# Nanobody substitutions against a GCN5-related N-acetyltransferase

Target, a GCN5-related N-acetyltransferase from Clostridiaceae: MNDIQFRSVKLEDLHRLKNIYTYYIENSTATFHINKISDDEMKKILFSEDNLYESFVIMDGNKIIGYVLLAPYSKREAFRISAEVTIYLDNNVTSKGIGYIALEFIEEVARKKGIRTLLSLICGENYKSVKLFEKAGFYKCAHMKNVGKKFDRILDLLIYEKELL

Starting nanobody, numbered sequentially rather than by an antibody scheme: QVQLQESGGGLVQAGGSLRLSCAASGTDVGLNPNGWYRQAPGKERELVAGIDRYGSERYADSVKGRFTISRDNAKNTVYLQMNSLKPEDTAVYYCAVLDLSPTSYEVWRVYWGQGTQVTVSS

Predicted starting complex, target first:
């Protein structure tokens, strides 16, 4: 039985979360980063100066197994009713229910912050993320073809959207 | 103290029906996301059906049209009506609630029942 918990990211979590993310940078198209990033770059991803956006660790007991966050869609003030959702799980995590639960959690966090629309930017070949977000009630609102390149492959970008009540 | 008690599992022939119940205490199924998950031997636990506080329902592709989630807020109970059962539906079924009432340490926790076995024979 899993003891799944969520809490806000703390600075002490930085290196653990950077290791989780770096795995996907180096071994997948689940991120469009190509080269591993610095501690300062990871801090900017995890810690926003704007209270509207926030990052949470996903725990199994006392062990960090991933993270989920809200990030700005755009710097322009008109877009503060929207946020981008990002979720990454440790590559060794095998329970598939965790991703869906994390999306339910972050969706309620977003509602409490007054966010009306969530967006997820998904590489076109990432079928597991597509299925996860569709199961959580997101719909495809954009398909940008041939906009990225990684591992000597040309990549599409899908945008998934969920409007919150 | 949050407790979730599943019932209604058992052995049923293919094409049959079962209704699972999850009685909750210490958490409110009308205010917190909740649902049903299943785990077959050697497989990962997967979402079967979910329902949020606004009544929005979600289903795994493999059960759409056959399974229906519902709740009774007065009894604080969640149900899963399973129709047209197939052998591949054989699994332990778990009720789960994501309790969005933060603890004193601002931690949000998922609660699980102990599970109920559903076995579908051909």
């Amino acid at each position: 039985m899993n003891d799944i918990q969520f809490r806000s990211v703390k600075l002490e979590d930085l290196h653990r979360l950077k290791n989780i993310y770096t795995y996907y940078i180096e071994n997948s198209t689940a991120t469009f980063h190509i080269n591993k990033i610095s501690d300062d770059e990871m801090k900017k991803i995890l810690f926003s100066e704007d209270n509207l956006y926030e990052s949470f660790v996903i725990m199994d007991g006392n062990k960090i197994i991933g993270y989920v966050l809200l990030a700005p869609y755009s710097k322009r003030e008109a877009f503060r009713i929207s946020a981008e959702v990002t979720i990454y799980l440790d590559n060794n995590v095998t329970s598939k229910g965790i991703g869906y639960i994390a999306l339910e959690f972050i969706e309620e966090v977003a509602r409490k912050k007054g966010i009306r629309t969530l967006l997820s930017l998904i590489c076109g070949e990432n079928y597991k993320s597509v299925k996860l977000f569709e199961k959580a009630g997101f719909y495809k609102c954009a398909h940008m073809k041939n906009v990225g390149k990684k591992f000597d492959r040309i990549l599409d970008l899908l945008i998934y959207e969920k409007e919150l009540l | 103290q949050v407790q979730l008690q599943e019932s209604g599992g058992g052995l049923v022939q293919a094409g049959g029906s079962l209704r699972l119940s999850c009685a909750a205490s210490g958490t409110d199924v009308g205010l917190n996301p909740n649902g049903w998950y299943r785990q077959a031997p050697g497989k990962e636990r997967e979402l079967v059906a979910g329902i949020d506080r606004y009544g929005s329902e979600r289903y795994a592709d493999s059960v759409k049209g056959r399974f229906t989630i519902s709740r009774d807020n007065a009894k604080n109970t969640v149900y899963l009506q399973m129709n047209s059962l197939k052998p591949e539906d054989t699994a332990v079924y778990y009720c789960a609630v994501l309790d969005l009432s933060p603890t004193s340490y601002e931690v949000w926790r998922v609660y699980w029942g102990q599970g109920t076995q559903v076995t579908v024979s051909s």

All structures here are predictions, and the binding outcomes are computed from them rather than measured.

## p.Pro33Ile + p.Gly50Asn + p.Leu98Phe + p.Arg109Lys

This variant is predicted to bind far more weakly than the starting design, which remains the running best. In that design, Pro33 (CDR1) rests on target Glu104 and Gly50 (CDR2) grazes target Tyr100. In CDR3, Leu98 meets target Phe6, Glu104 and Phe105, while Arg109 forms a salt bridge with target Asp3. The variant has no reliable pose, so crowding by larger side chains is only a guess.

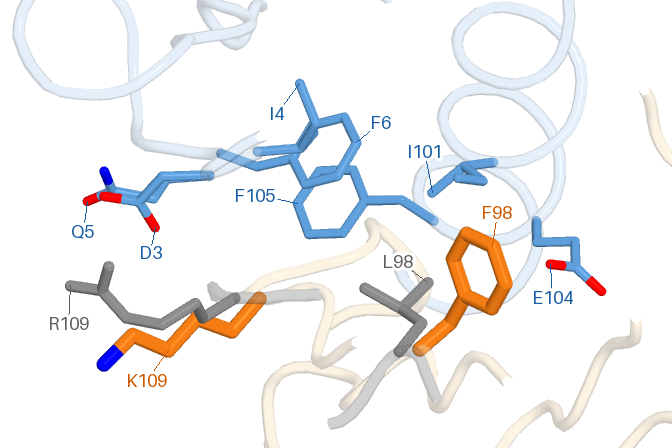
p.Leu98Phe + p.Arg109Lys laid onto the earlier pose near target Asp3, Phe6 and Phe105, with old side chains gray, new ones orange and target residues blue. Each close-up shows one of several predicted models, with close polar atoms joined by dashes; the discussion ignores those that don't recur across predictions.

## p.Arg53His + p.Arg58Leu + p.Leu98Thr + p.Val110Ile

Predicted affinity is much lower, and the variant is dropped. It gives up the salt bridge from Arg53 (CDR2) to target Glu108, replaces Arg58 beside target Ala136 and Gly137, and shrinks Leu98. Val110, which touches target Ile4 and Ile101, grows. With no dependable model of the complex, the cause stays open.

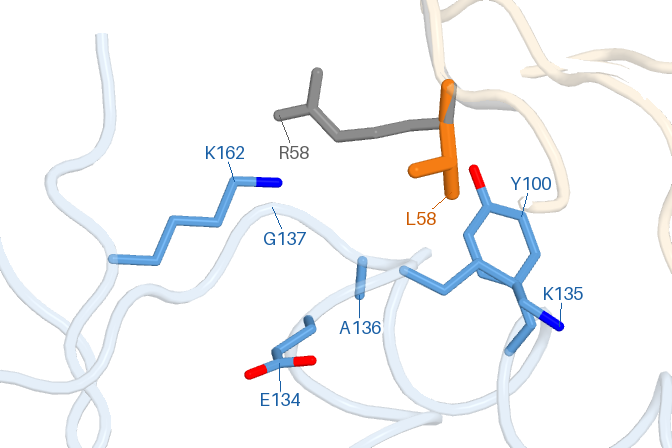
p.Arg58Leu laid onto the earlier pose near target Lys135, Ala136 and Gly137.

## p.Asp52Asn

This substitution is predicted to boost binding and enters the running best. Asp52 in CDR2 lies close to target Glu107, so the similarly shaped but neutral asparagine probably relieves repulsion. Asn52 itself only brushes target Glu104. Nearby, binder Tyr54 gains a hydrogen bond to target Glu108, and Arg58 trades its contact with target Gly137 for a hydrogen bond to the backbone of target Lys135.

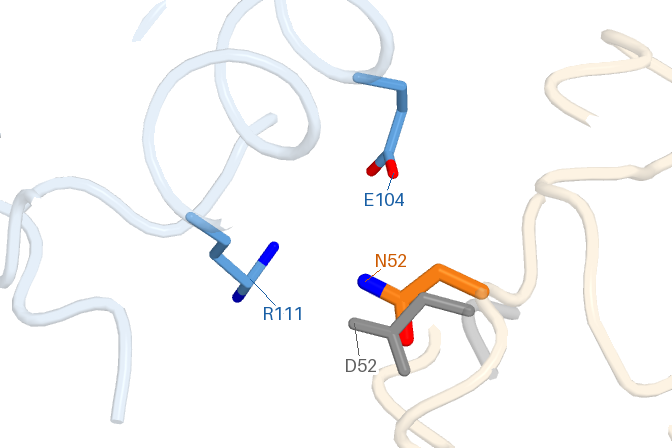
p.Asp52Asn with target Glu104 and Arg111.

## p.Arg58Asn + p.Val107Ile + p.Arg109Tyr

The variant is predicted to bind much more weakly and is set aside. Asn58 keeps contact with target Tyr100 but no longer reaches target Lys135 or Ala136. Ile107 and Tyr109 still lie against target Gln5, although the salt bridge to target Asp3 is gone. Binder Tyr54 and Leu100 also lose their contacts with target Glu108. The shorter reach at position 58 may contribute, but is not tested alone.

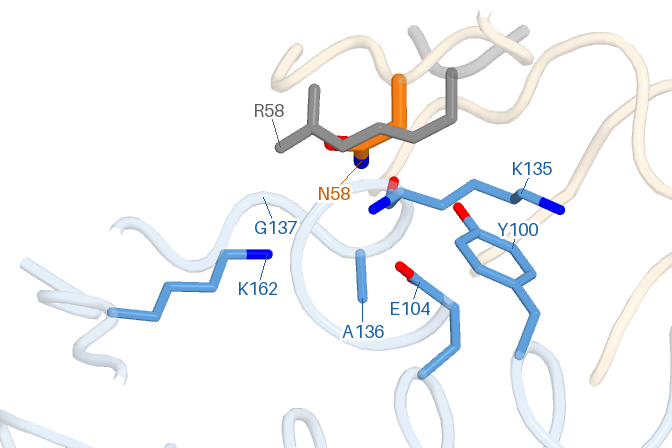
p.Arg58Asn with target Tyr100, Lys135 and Ala136.

## p.Glu106Gly + p.Val107Ile + p.Trp108Tyr

Predicted affinity is higher, and all three CDR3 substitutions carry forward. Position 106 skims target Phe6 and Arg7 as before, and Ile107 keeps the contact with target Gln5. Like tryptophan, Tyr108 forms a backbone hydrogen bond with target Phe6 and nestles against target Phe6 and Phe105, but it loses target Arg7 and Phe56. A smaller aromatic ring appears sufficient, though the contacts do not explain the gain.

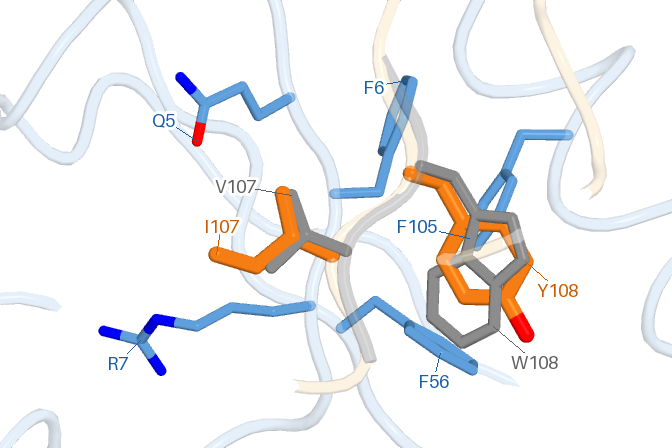
p.Trp108Tyr + p.Val107Ile with target Gln5, Phe6, Phe56 and Phe105.

## p.Tyr54Gln + p.Gly106Gln + p.Ile107Ser

Predicted affinity is essentially unchanged, so the running best stays. Gln54 adds a hydrogen bond to its contact with target Arg111, and Ser107 hydrogen-bonds to target Gln5 where isoleucine leaned on it. Gln106 remains peripheral, and Leu98 loses touch with target Glu104. The new bonds may simply offset lost packing and the cost of displacing water.

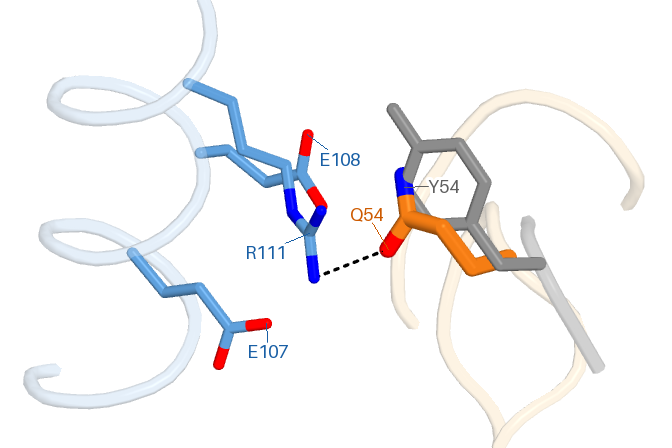
p.Tyr54Gln with target Glu107, Glu108 and Arg111.

## p.Tyr54Arg + p.Arg58Phe + p.Gly106Tyr + p.Tyr108Leu

These substitutions are predicted to diminish binding sharply, and none is kept. No trustworthy pose emerges. Arg54 would bring positive charge toward target Arg111, and Leu108 removes the ring that meets target Phe6 and Phe105. Either could matter, as could replacing Arg58 or enlarging Gly106.

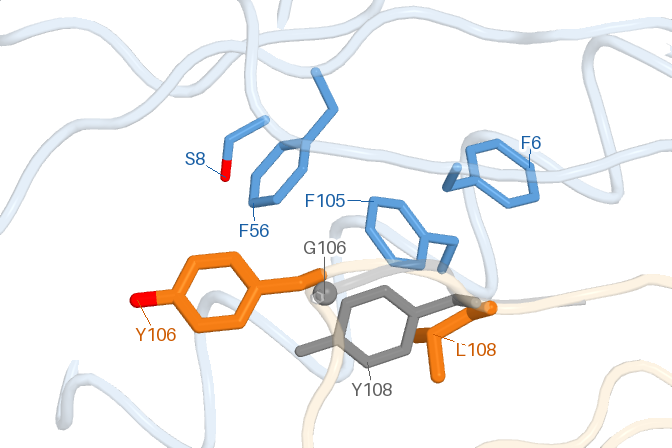
p.Tyr108Leu + p.Gly106Tyr with target Phe6, Phe56 and Phe105.

## p.Ile107Pro + p.Tyr108Phe + p.Val110Pro

This variant is predicted to bind far more weakly and is discarded without a convincing pose. In the running best, the backbones of Tyr108 and Val110 hydrogen-bond to target Phe6 and Ile4, pairing CDR3 with a target strand. Proline lacks an amide hydrogen and restricts the backbone, so the prolines plausibly disrupt that pairing.

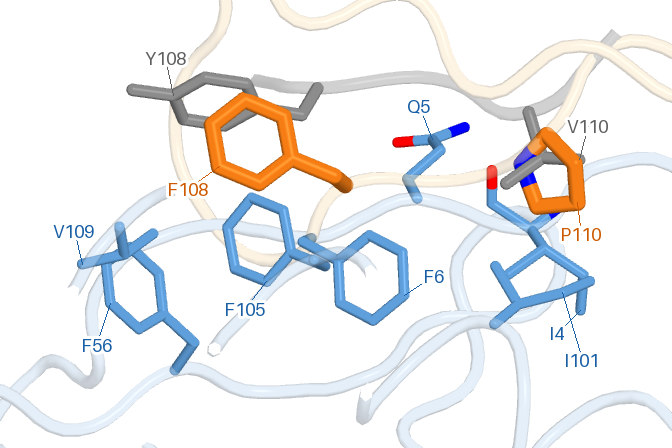
p.Tyr108Phe + p.Val110Pro laid onto the earlier pose near target Ile4, Phe6 and Phe105.

## p.Asp28Ser + p.Pro33Ser + p.Arg109Tyr + p.Val110Ala

The variant is predicted to bind more tightly and becomes the running best. Ser33 hydrogen-bonds to target Glu104, which proline only grazed, while position 28 in CDR1 has no stable contact before or after. Tyr109 stays on target Gln5 without the salt bridge to target Asp3. Ala110 keeps the backbone bond to target Ile4 but loses packing against target Ile4 and Ile101.

Binder Arg53 and Tyr54 also regain a salt bridge and a hydrogen bond, respectively, to target Glu108. Better pairing with these helix glutamates may outweigh the losses, though no single substitution can be credited.

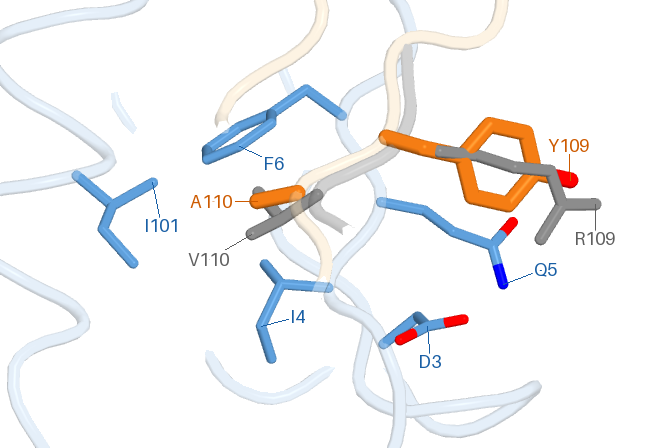
p.Val110Ala + p.Arg109Tyr with target Asp3, Ile4, Gln5 and Ile101.

## p.Ser33Asn + p.Leu98Lys + p.Gly106Asp + p.Tyr108His

Predicted affinity is far lower, leaving the running best in place. The model finds no reliable pose. Lys98 would put a charge among target Phe6, Ile101 and Phe105, and His108 offers the same hydrophobic patch a more polar ring. Both seem unfavorable, but the effects of Asn33 and Asp106 cannot be separated from theirs.

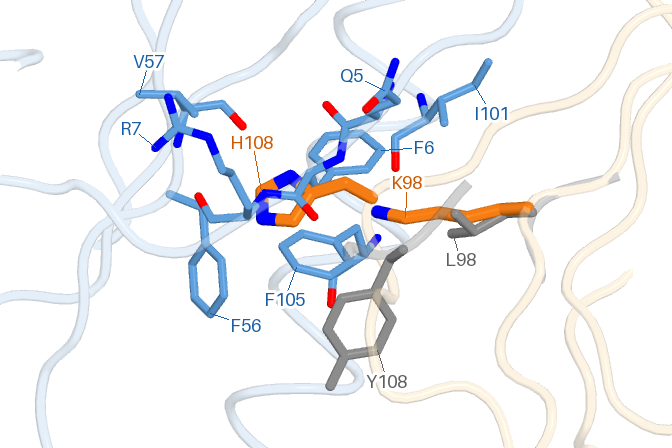
p.Tyr108His + p.Leu98Lys laid onto the earlier pose near target Phe6, Ile101 and Phe105.

## p.Tyr111Gly

Predicted binding is about the same, and the substitution is not adopted. Tyr111 in CDR3 lies against target Asp3, which glycine scarcely reaches. Binder Tyr109 shifts from target Gln5 to Asp3, Ala110 picks up target Ile4 and Ile101, and Ser33 loses its hydrogen bond. The ring seems dispensable, perhaps because its neighbors compensate.

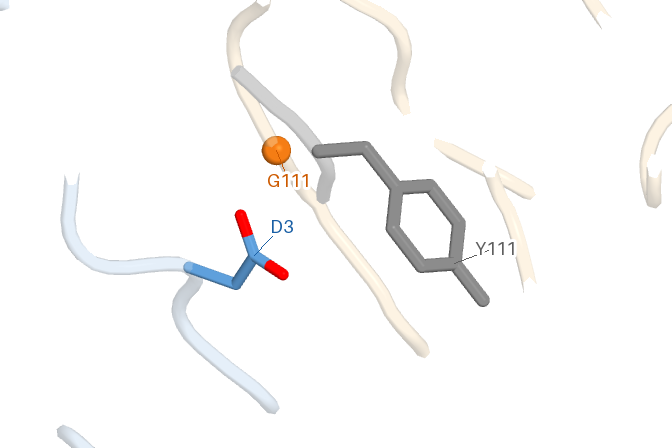
p.Tyr111Gly with target Asp3.

## p.Arg53Gln + p.Tyr54Ile + p.Tyr109Glu + p.Ala110Ser

This combination is predicted to diminish binding greatly and is dropped. Gln53 cannot form the salt bridge to target Glu108, nor Ile54 the side-chain hydrogen bond. Glu109 may be repelled by target Asp3, and Ser110 adds polarity beside target Ile4. Without a credible pose, these remain inferences.

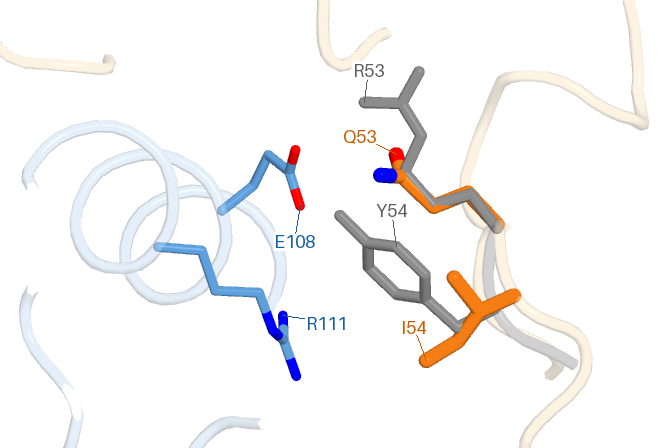
p.Tyr54Ile + p.Arg53Gln laid onto the earlier pose near target Glu108 and Arg111.

## p.Leu98Tyr + p.Leu100Pro + p.Ala110Arg

The variant is predicted to bind much more weakly, and the running best stands. No pose is dependable. Tyr98 and Arg110 may be too bulky for the surface around target Ile101. Proline could also distort CDR3 where Leu100 touches target Glu108 and hydrogen-bonds through its backbone to target Lys112.

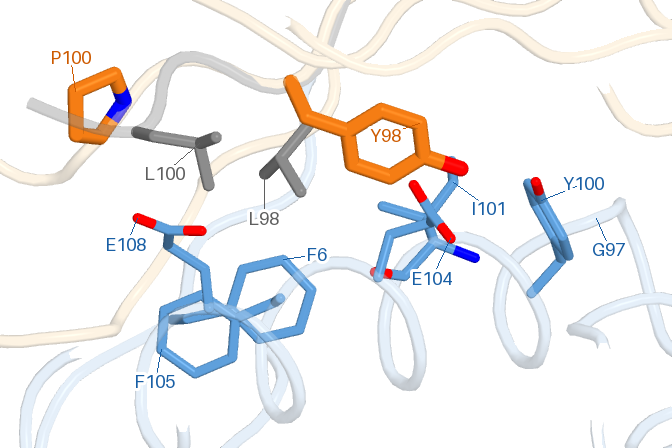
p.Leu98Tyr + p.Leu100Pro laid onto the earlier pose near target Ile101, Phe105 and Glu108.

## p.Asn52His + p.Tyr54Arg + p.Tyr108Phe

Predicted affinity is lower, so these are not kept. His52 gains hydrogen bonds to target Glu108 and Arg111, and Phe108 preserves tyrosine's contacts with target Phe6 and Phe105. Arg54, however, loses the hydrogen bond to target Glu108 and sits against the like charge of target Arg111, making repulsion a plausible explanation.

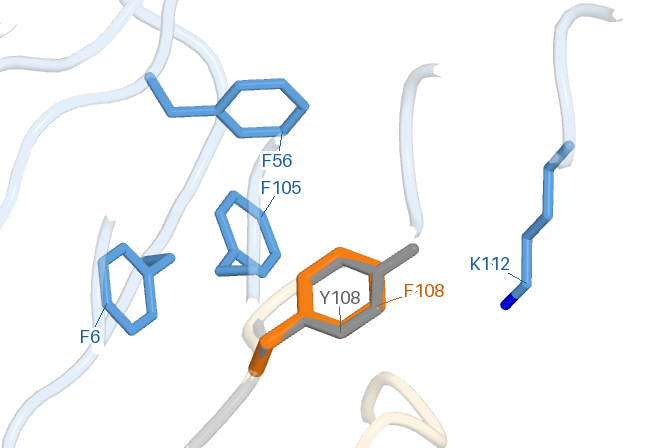
p.Tyr108Phe with target Phe6, Phe56 and Phe105.

## p.Arg58Trp + p.Ile107Tyr + p.Tyr111Arg

The variant is predicted to bind more weakly and is not carried forward. Tyr107 adds a hydrogen bond to target Arg7, and Arg111 forms a salt bridge with target Asp3. Trp58 contacts target Lys135 instead of Gly137, and framework Arg45 loses target Lys96. These largely favorable-looking contacts do not account for the decline.

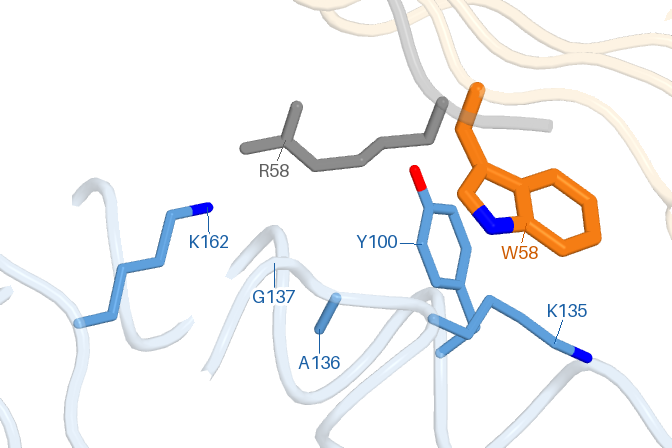
p.Arg58Trp with target Lys135, Ala136 and Gly137.

## p.Arg58Ile + p.Tyr108Ile + p.Tyr111Val

Predicted affinity is much lower, and the running best is retained. The complex cannot be placed with confidence. Since binder position 111 tolerates glycine, suspicion falls more on replacing Arg58 or removing the ring that faces target Phe6 and Phe105.

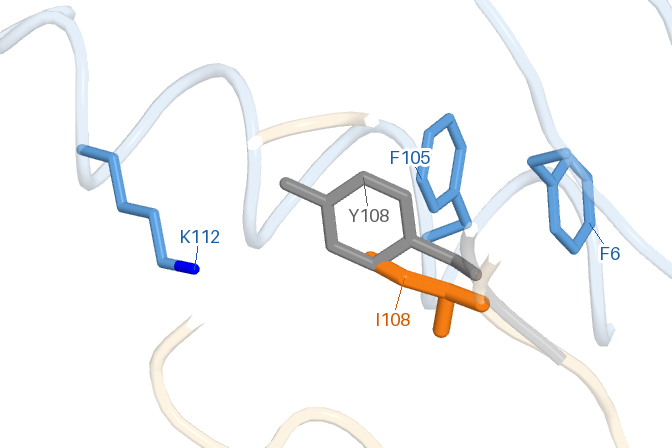
p.Tyr108Ile with target Phe6 and Phe105.

## The final design and what the predictions favor

The overall best carries p.Asp28Ser + p.Pro33Ser + p.Asp52Asn + p.Glu106Gly + p.Val107Ile + p.Trp108Tyr + p.Arg109Tyr + p.Val110Ala. It is predicted to bind far more tightly than the starting design, with a confidently modelled interface.

Final nanobody: QVQLQESGGGLVQAGGSLRLSCAASGTSVGLNSNGWYRQAPGKERELVAGINRYGSERYADSVKGRFTISRDNAKNTVYLQMNSLKPEDTAVYYCAVLDLSPTSYGIYYAYWGQGTQVTVSS

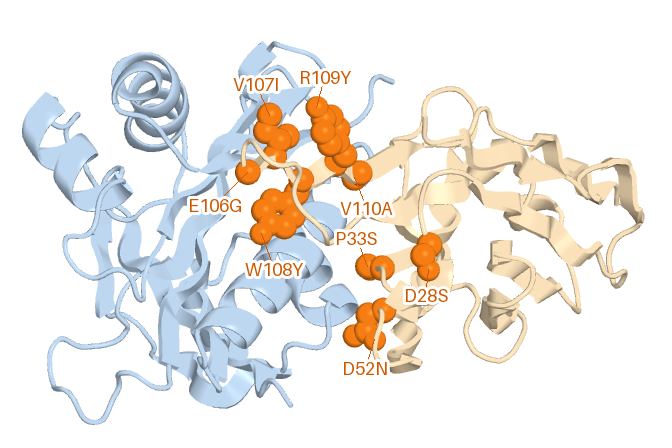
The final complex, with the target pale blue, the binder pale orange and side chains that differ from the start as orange spheres.

The predictions favor a CDR3 whose backbone pairs with target Ile4 and Phe6 through binder positions 110 and 108. They favor leucine at 98 and an aromatic residue such as tyrosine at 108 against target Phe6 and Phe105. Framework Tyr37, Leu47 and Trp112 cover the adjoining surface at target Tyr100 and Ile101.

Facing target Glu104, Glu107 and Glu108, the favored binder residues are serine at 33, neutral asparagine at 52, arginine at 53 and a hydrogen-bonding residue such as tyrosine at 54. Positions 107, 109 and 111 appear more flexible, and a salt bridge to target Asp3 is not required.

The predictions argue against aspartate at 52, which is tested alone. Less certainly, because these changes only occur in combinations, they disfavor arginine at 54, prolines in CDR3, leucine, isoleucine or histidine at 108, and replacing Leu98 or Arg58, despite the latter's closeness to target Lys162.